# A minibinder against a glycosyltransferase-like domain

The target is a protein from Epsilonproteobacteria containing a glycosyltransferase subfamily 4-like N-terminal domain. Its binding site is a largely hydrophobic surface of strands and an adjoining helix, bordered by charged side chains. Every structure and outcome described here is a computational prediction, not a measurement.

Target sequence: MKIKIAYINVMDAYSGGEIVLQRLIRGLDKSKFDVYVYTKNTKFVETLKCNECKLIVFDTQYQMKLQRGLKALLKALKLFVISGKKVYNMKKEKINLIHSNSLTSNIYFAFWAKLFGIKFIAHSHEIREGFIFKLLHKYVALCSDKIIVVSNAVKKNWIDHGVNEKLIEVVYNGVDDDFF

Starting binder, 94 residues: GDDDDDARRRPLTPEDRARYEELTGEPPPPVLDDPDTRDLSAEELEELYDIQLRYDEGSDEGLSPERLAARKADRLVDLLFRAHKVAARAAQLA

Predicted structure:
């Protein structure tokens, strides 16, 4: 029986993180993994090159930046509830594993994965500083079964925010930071 | 680990034991661990992970249904992580 994995890509950009995700998806052994891809990103879909993948189009635009105020709070709460409905549907589809490819998707999806008993892997591509991100990193770590980071610098960022090193693993993306 | 009183381990087959030694340069320890894989190709790394999985699954025999389900759920995370490491290794050569 194949392992059902859901890849969540909520970002609109098509950059290093999305290219890395596509490489990971293409590199998976499809005899062992049944791959579901959840995204709204048209360029990501058009360039994925995975005939065996099941594409699930999101109907929802996610925030890329933190904002303040009552209107922003209400929008975030709405997105959080919508994300819970999406994870519930993943549970109904018998998804075994969620791979979430950004801090934004980690924030909105990790709690629901934990609540519904789906294993959750948070993939982190970037360094975030400040007290709010320290709290968000701790929150994501509490909800996640593993955190995959693209470099030792990103790993250090999570550790500096109080996350247990044993939860964090470095998986280099094939575009080696050593070339920069 | 030590809290698996019901677990039974099956030794590696002679084929798997020999292949493990070829891949790592050392005979397999009594309890398989995380050997240095930096020199392995993506295909060799996948072979090593397959050996480790067969060894780990050998300890499933005799577990209660609840412990088996928990073990299998945790194994899914390791399986995906290992698959991502193989894919990343392959991309480094491409």
């Amino acid at each position: 029986m194949k392992i059902k994995i859901a890849y969540i890509n909520v970002m609109d950009a098509y950059s290093g993180g999305e290219i890395v995700l596509q490489r990971l998806i293409r590199g998976l052994d499809k005899s062992k993994f049944d791959v579901y891809v959840y995204t709204k990103n048209t360029k990501f879909v058009e360039t994925l090159k995975c005939n065996e993948c099941k594409l699930i189009v999101f109907d929802t635009q996610y925030q890329m930046k933190l904002q303040r105020g009552l209107k922003a709070l209400l929008k975030a709460l709405k997105l959080f509830v919508i994300s819970g409905k999406k994870v519930y549907n993943m549970k109904k589809e018998k998804i075994n594993l969620i791979h979430s490819n950004s801090l934004t998707s980690n924030i909105y999806f990790a709690f629901w994965a934990k609540l519904f008993g789906i294993k959750f892997i948070a993939h982190s591509h970037e360094i975030r500083e400040g007290f709010i991100f320290k709290l968000l990193h701790k929150y994501v770590a509490l909800c996640s079964d593993k955190i995959i980071v693209v470099s030792n610098a990103v790993k250090k960022n999570w550790i500096d925010h109080g996350v247990n090193e044993k939860l964090i693993e470095v998986v280099y993306n094939g575009v080696d930071d050593d070339f920069f | 680990g030590d809290d698996d009183d019901d677990a039974r381990r099956r030794p590696l087959t002679p084929e798997d034991r020999a292949r493990y030694e070829e891949l790592t340069g050392e005979p397999p320890p009594p309890v398989l661990d995380d050997p240095d894989t930096r020199d392995l190709s993506a295909e060799e790394l996948e072979e090593l992970y397959d050996i480790q999985l067969r060894y780990d699954e050998g300890s499933d025999e005799g577990l209660s249904p609840e412990r088996l389900a928990a073990r299998k759920a945790d194994r899914l995370v390791d399986l995906l992580f290992r698959a991502h490491k193989v894919a990343a290794r392959a991309a480094q050569l491409a």

The binder engages mainly through its fourth helix, where L76, V77, L79, L80, F81, A83, H84 and A87 meet the target. At the margins, binder E46 and D50 form salt bridges with target K32, and binder D74 pairs with target K119. Each design modifies the parent sequence, meaning the best one so far.

## L76M

Binder L76 rests against target I3 and N96. Replacing it with methionine is expected to help, and L76M enters the parent sequence. Methionine touches the same two residues, so the contacts offer no clear explanation, although its flexible, unbranched chain may settle there more easily.

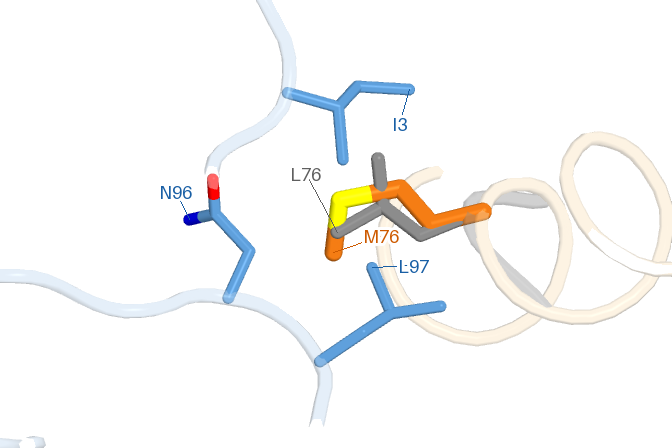
L76M beside target I3, N96 and L97, with the old side chain gray, the new one orange and target residues blue. In every panel, a dashed line is a polar contact in that particular model; the text counts only contacts that most of the models share.

## L80R

Binder L80 lies at the middle of the interface, among target I5, L28, F33, L97 and I121. Arginine here is expected to hurt severely. No reliable binding arrangement emerges, probably because this nonpolar pocket cannot compensate for burying a charge.

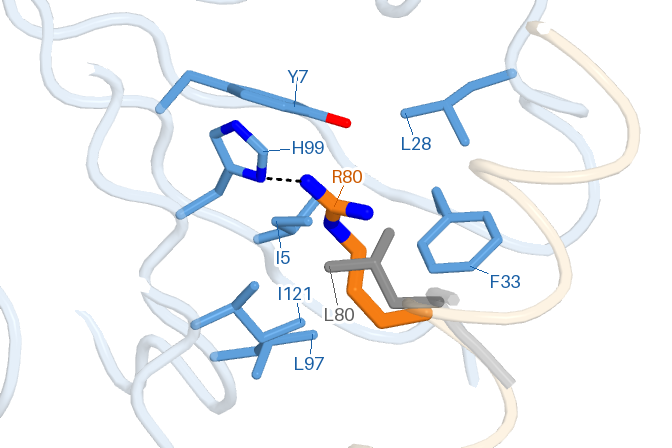
L80R among target I5, L28, F33, L97 and I121.

## D39G + M76I

Binder D39 is a loop residue without lasting target contact, while M76 meets target I3 and N96. Together the mutations are expected to hurt. G39 stays out of the interface, and I76 keeps both partners and adds target L97. Isoleucine's branching may suit the helix less well, or glycine may loosen the loop; the effects cannot be separated.

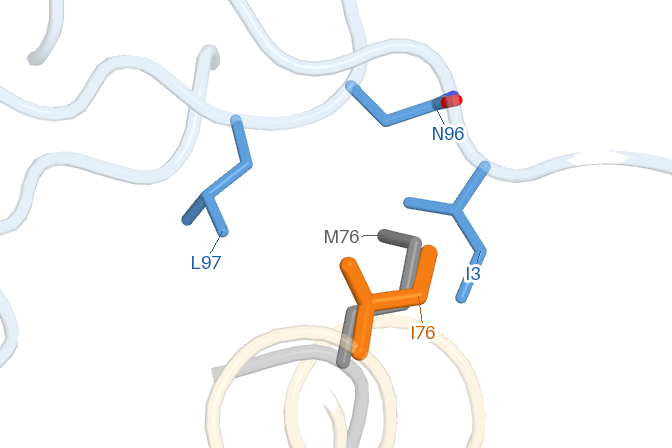
M76I beside target I3, N96 and L97.

## D50A + V77F

Binder D50, in the third helix, pairs with target K32, and V77 lies against target K119, I121 and K146. The design is expected to make little difference, so the parent sequence stands. F77 additionally reaches target L97 and D145, but the salt bridges from binder positions 50 and 74 disappear. Extra packing may offset the lost charge pairing.

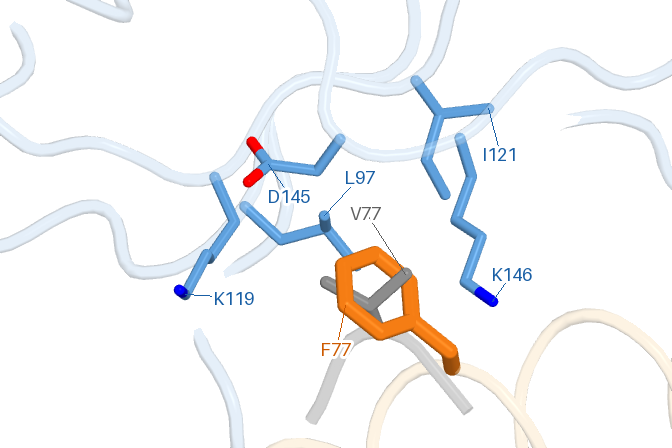
V77F near target L97, K119, I121, D145 and K146.

## R38K + H84I

Binder R38 sits in a loop with no persistent partner, whereas H84 hydrogen-bonds to target Y7 and touches L24 and H99. This pair of mutations is expected to hurt. I84 retains the packing but cannot form the hydrogen bond, a plausible cost despite a new salt bridge between binder K85 and target E169. K38 remains unengaged, though its contribution is not isolated.

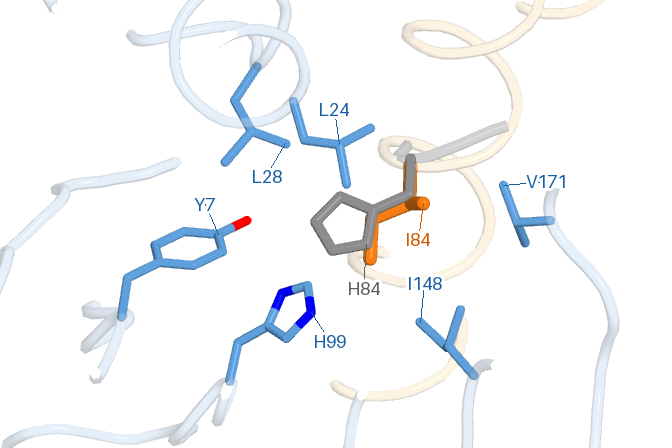
H84I near target Y7, L24 and H99.

## V77E + D78R

Binder V77 covers target K119, I121 and K146, while its helical neighbour D78 only grazes K146. Changing both is expected to hurt greatly, and the binder can no longer be placed with confidence. Despite the nearby lysines, glutamate may be a poor match for their hydrocarbon stems and for I121. R78 could also repel target K146.

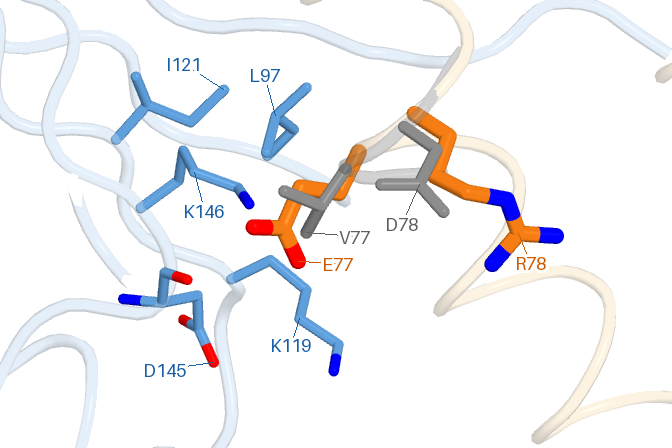
V77E + D78R near target K119, I121, D145 and K146.

## D74N + A83L

Binder D74 supplies the salt bridge to target K119, and A83 sits against target F33. The combination is expected to hurt badly, leaving no dependable model of the complex. Asparagine removes a charge, and leucine may overfill a space suited to alanine. Crowding seems likelier, since D50A + V77F loses the same bridge with little net effect.

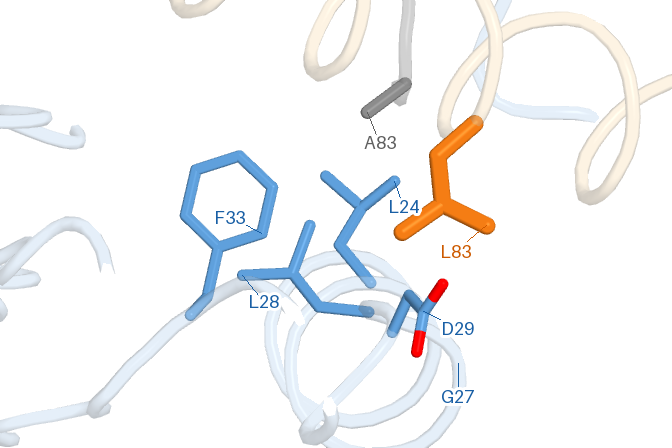
A83L near target L24, G27, L28 and F33.

## M76A

Binder M76 contacts target I3 and N96. Trimming it to alanine is expected to be roughly neutral, and methionine stays. A76 keeps only I3, while binder A73 and L80 gain contacts with target K119 and H99, respectively. A small adjustment of the helix may compensate for the shorter side chain.

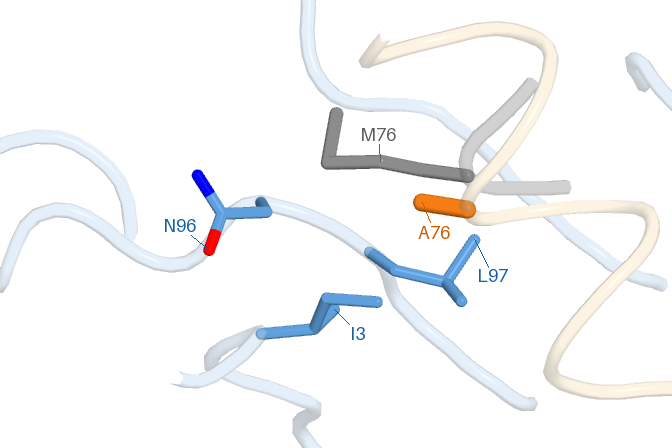
M76A beside target I3, N96 and L97.

## L79V + H84Y

Binder L79 only brushes target I3 and F33; H84 hydrogen-bonds to target Y7 and meets L24 and H99. These mutations are expected to help, and both join the parent sequence.

V79 now sits against I3 and F33. Y84 hydrogen-bonds to both Y7 and H99 and extends its packing to target L28 and I148, while binder K85 pairs with target E169. A ring tipped with a hydroxyl plausibly suits this mixed polar and nonpolar pocket, but either mutation could supply the gain.

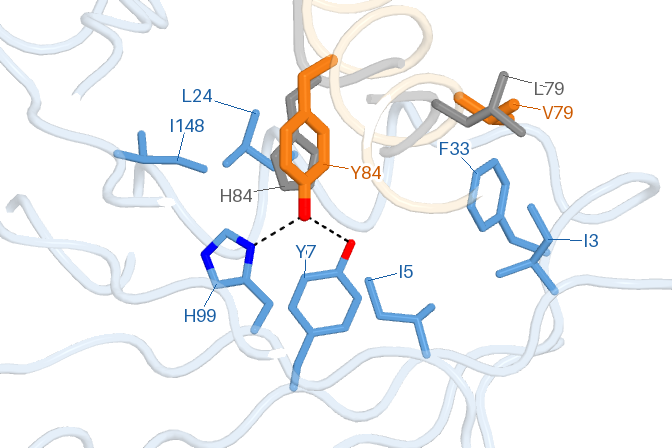
L79V + H84Y with target I3, Y7, L24, F33, H99 and I148.

## L80M

In the current parent sequence, binder L80 contacts target I5, F33, L97 and I121. Methionine is expected to hurt substantially. It keeps those partners and adds target L28, but binder V79 loses target I3 and F33, and binder M76 loses L97. The longer chain may displace its neighbours, suggesting that this pocket selects for shape as well as hydrophobicity.

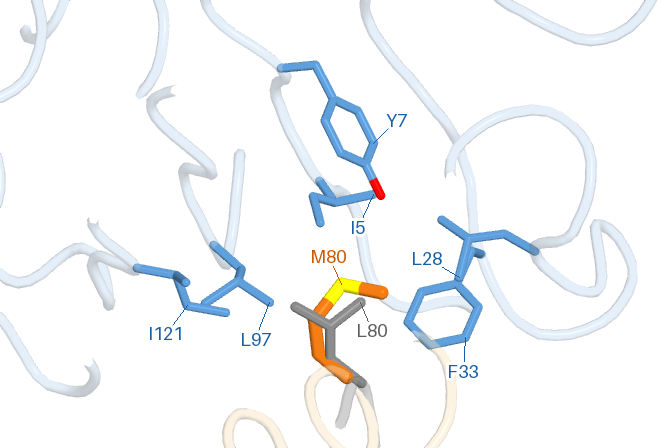
L80M among target I5, L28, F33, L97 and I121.

## A73D

Binder A73, earlier in the fourth helix, makes glancing contact with target K119. Aspartate is expected to hurt. It lies against the lysine without forming a salt bridge, so it may shed water and weaken the helix for little return.

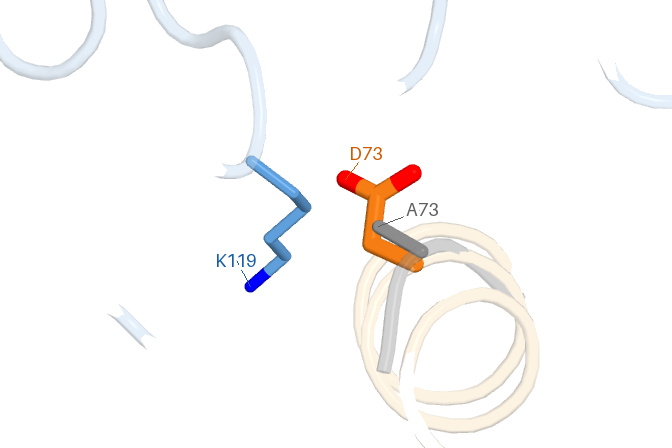
A73D beside target K119.

## F81W

Binder F81 spans target I121, K146, I148 and E169. Enlarging the ring is expected to hurt. W81 keeps I148 and E169 but trades I121 and K146 for V171, and binder K85 loses its salt bridge to E169. The indole may be too bulky to sit as phenylalanine does.

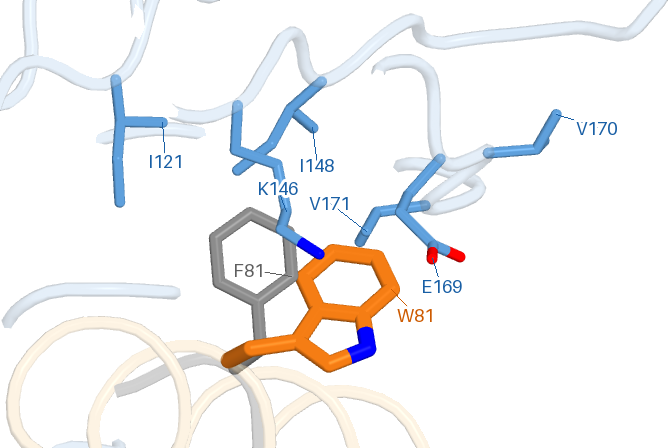
F81W near target I121, K146, I148, E169 and V171.

## F81I

Binder F81, still against target I121, K146, I148 and E169, now becomes isoleucine. This mutation is expected to help and is carried into the parent sequence. I81 retains all these partners except I121. No added contact explains the gain, but a compact side chain may let the helix seat more comfortably, consistent with the tryptophan result.

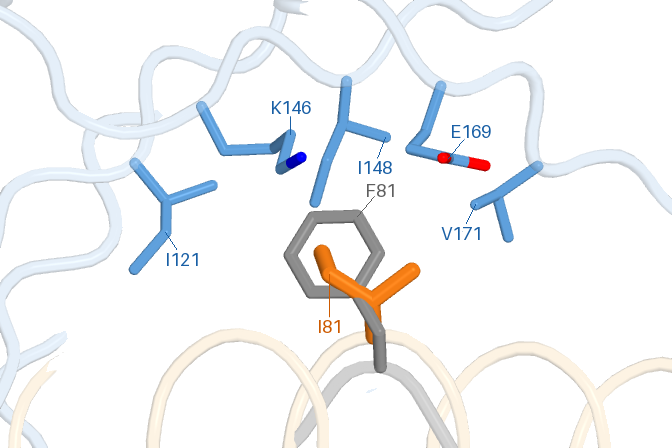
F81I near target I121, K146, I148 and E169.

## Y84S

Binder Y84 hydrogen-bonds to target Y7 and H99 and nestles among L24, L28 and I148. Serine is expected to leave binding about unchanged, and tyrosine is retained. S84 merely skims target L24 and V171, while binder A87 and A91 gain contacts with target L24 and R23, respectively. Closer approach of the helix's end may make up for the missing ring.

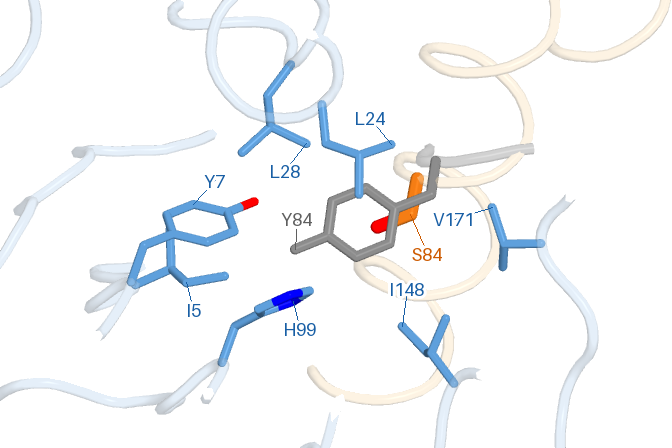
Y84S near target Y7, L24, H99, I148 and V171.

## R38H + A73W

Binder R38 has no stable contact from its loop, and A73 lightly touches target K119. The design is expected to hurt and is set aside. H38 remains unengaged, while W73 leans on K119. These contacts do not explain the decline or show which mutation causes it.

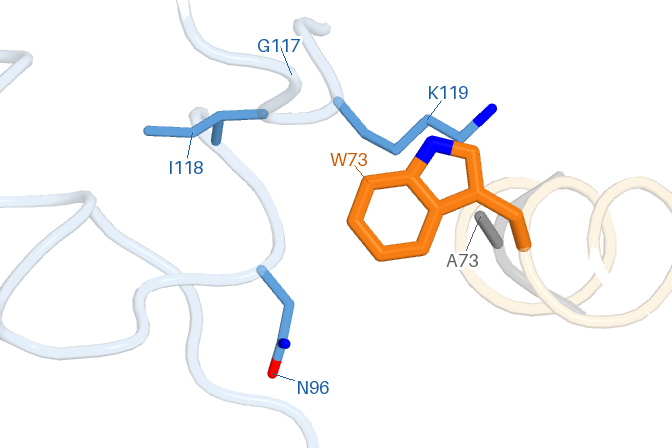
A73W near target N96, G117, I118 and K119.

## L76M + L79V + F81I + H84Y

The best design carries these four mutations, all in the fourth helix. It is predicted to be far better than the starting binder, with moderate confidence in its modelled interface.

Final sequence: GDDDDDARRRPLTPEDRARYEELTGEPPPPVLDDPDTRDLSAEELEELYDIQLRYDEGSDEGLSPERLAARKADRMVDVLIRAYKVAARAAQLA

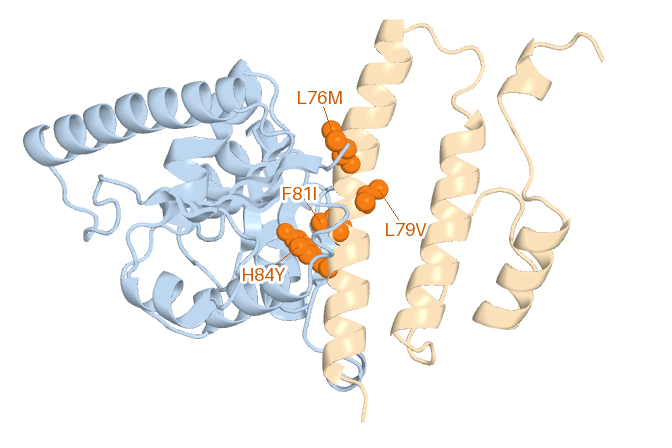
The final complex, with the target pale blue, the binder pale orange and the mutated side chains as orange spheres.

## What the target wants from a binder

The predictions favor a helix with a closely fitted hydrophobic face. Its centre is leucine at binder position 80, in the pocket of target I5, L28, F33, L97 and I121. Isoleucine is preferred to the aromatic residues tried at 81, with valines at 77 and 79 and probably a small residue at 83. Methionine suits position 76, although alanine does about as well.

At 84, tyrosine offers packing and hydrogen bonds to target Y7 and H99, but serine's similar showing suggests these are replaceable. Binder D74 and K85 complement target K119 and E169 at the rim.

The predictions disfavor arginine or methionine at 80, tryptophan at 81 and aspartate at 73. Paired mutations also caution, less specifically, against V77E + D78R, bulk at 73 or 83, and isoleucine at 76 or 84. Overall, they favor side chains that fit alongside their neighbours over those that simply touch more of the target.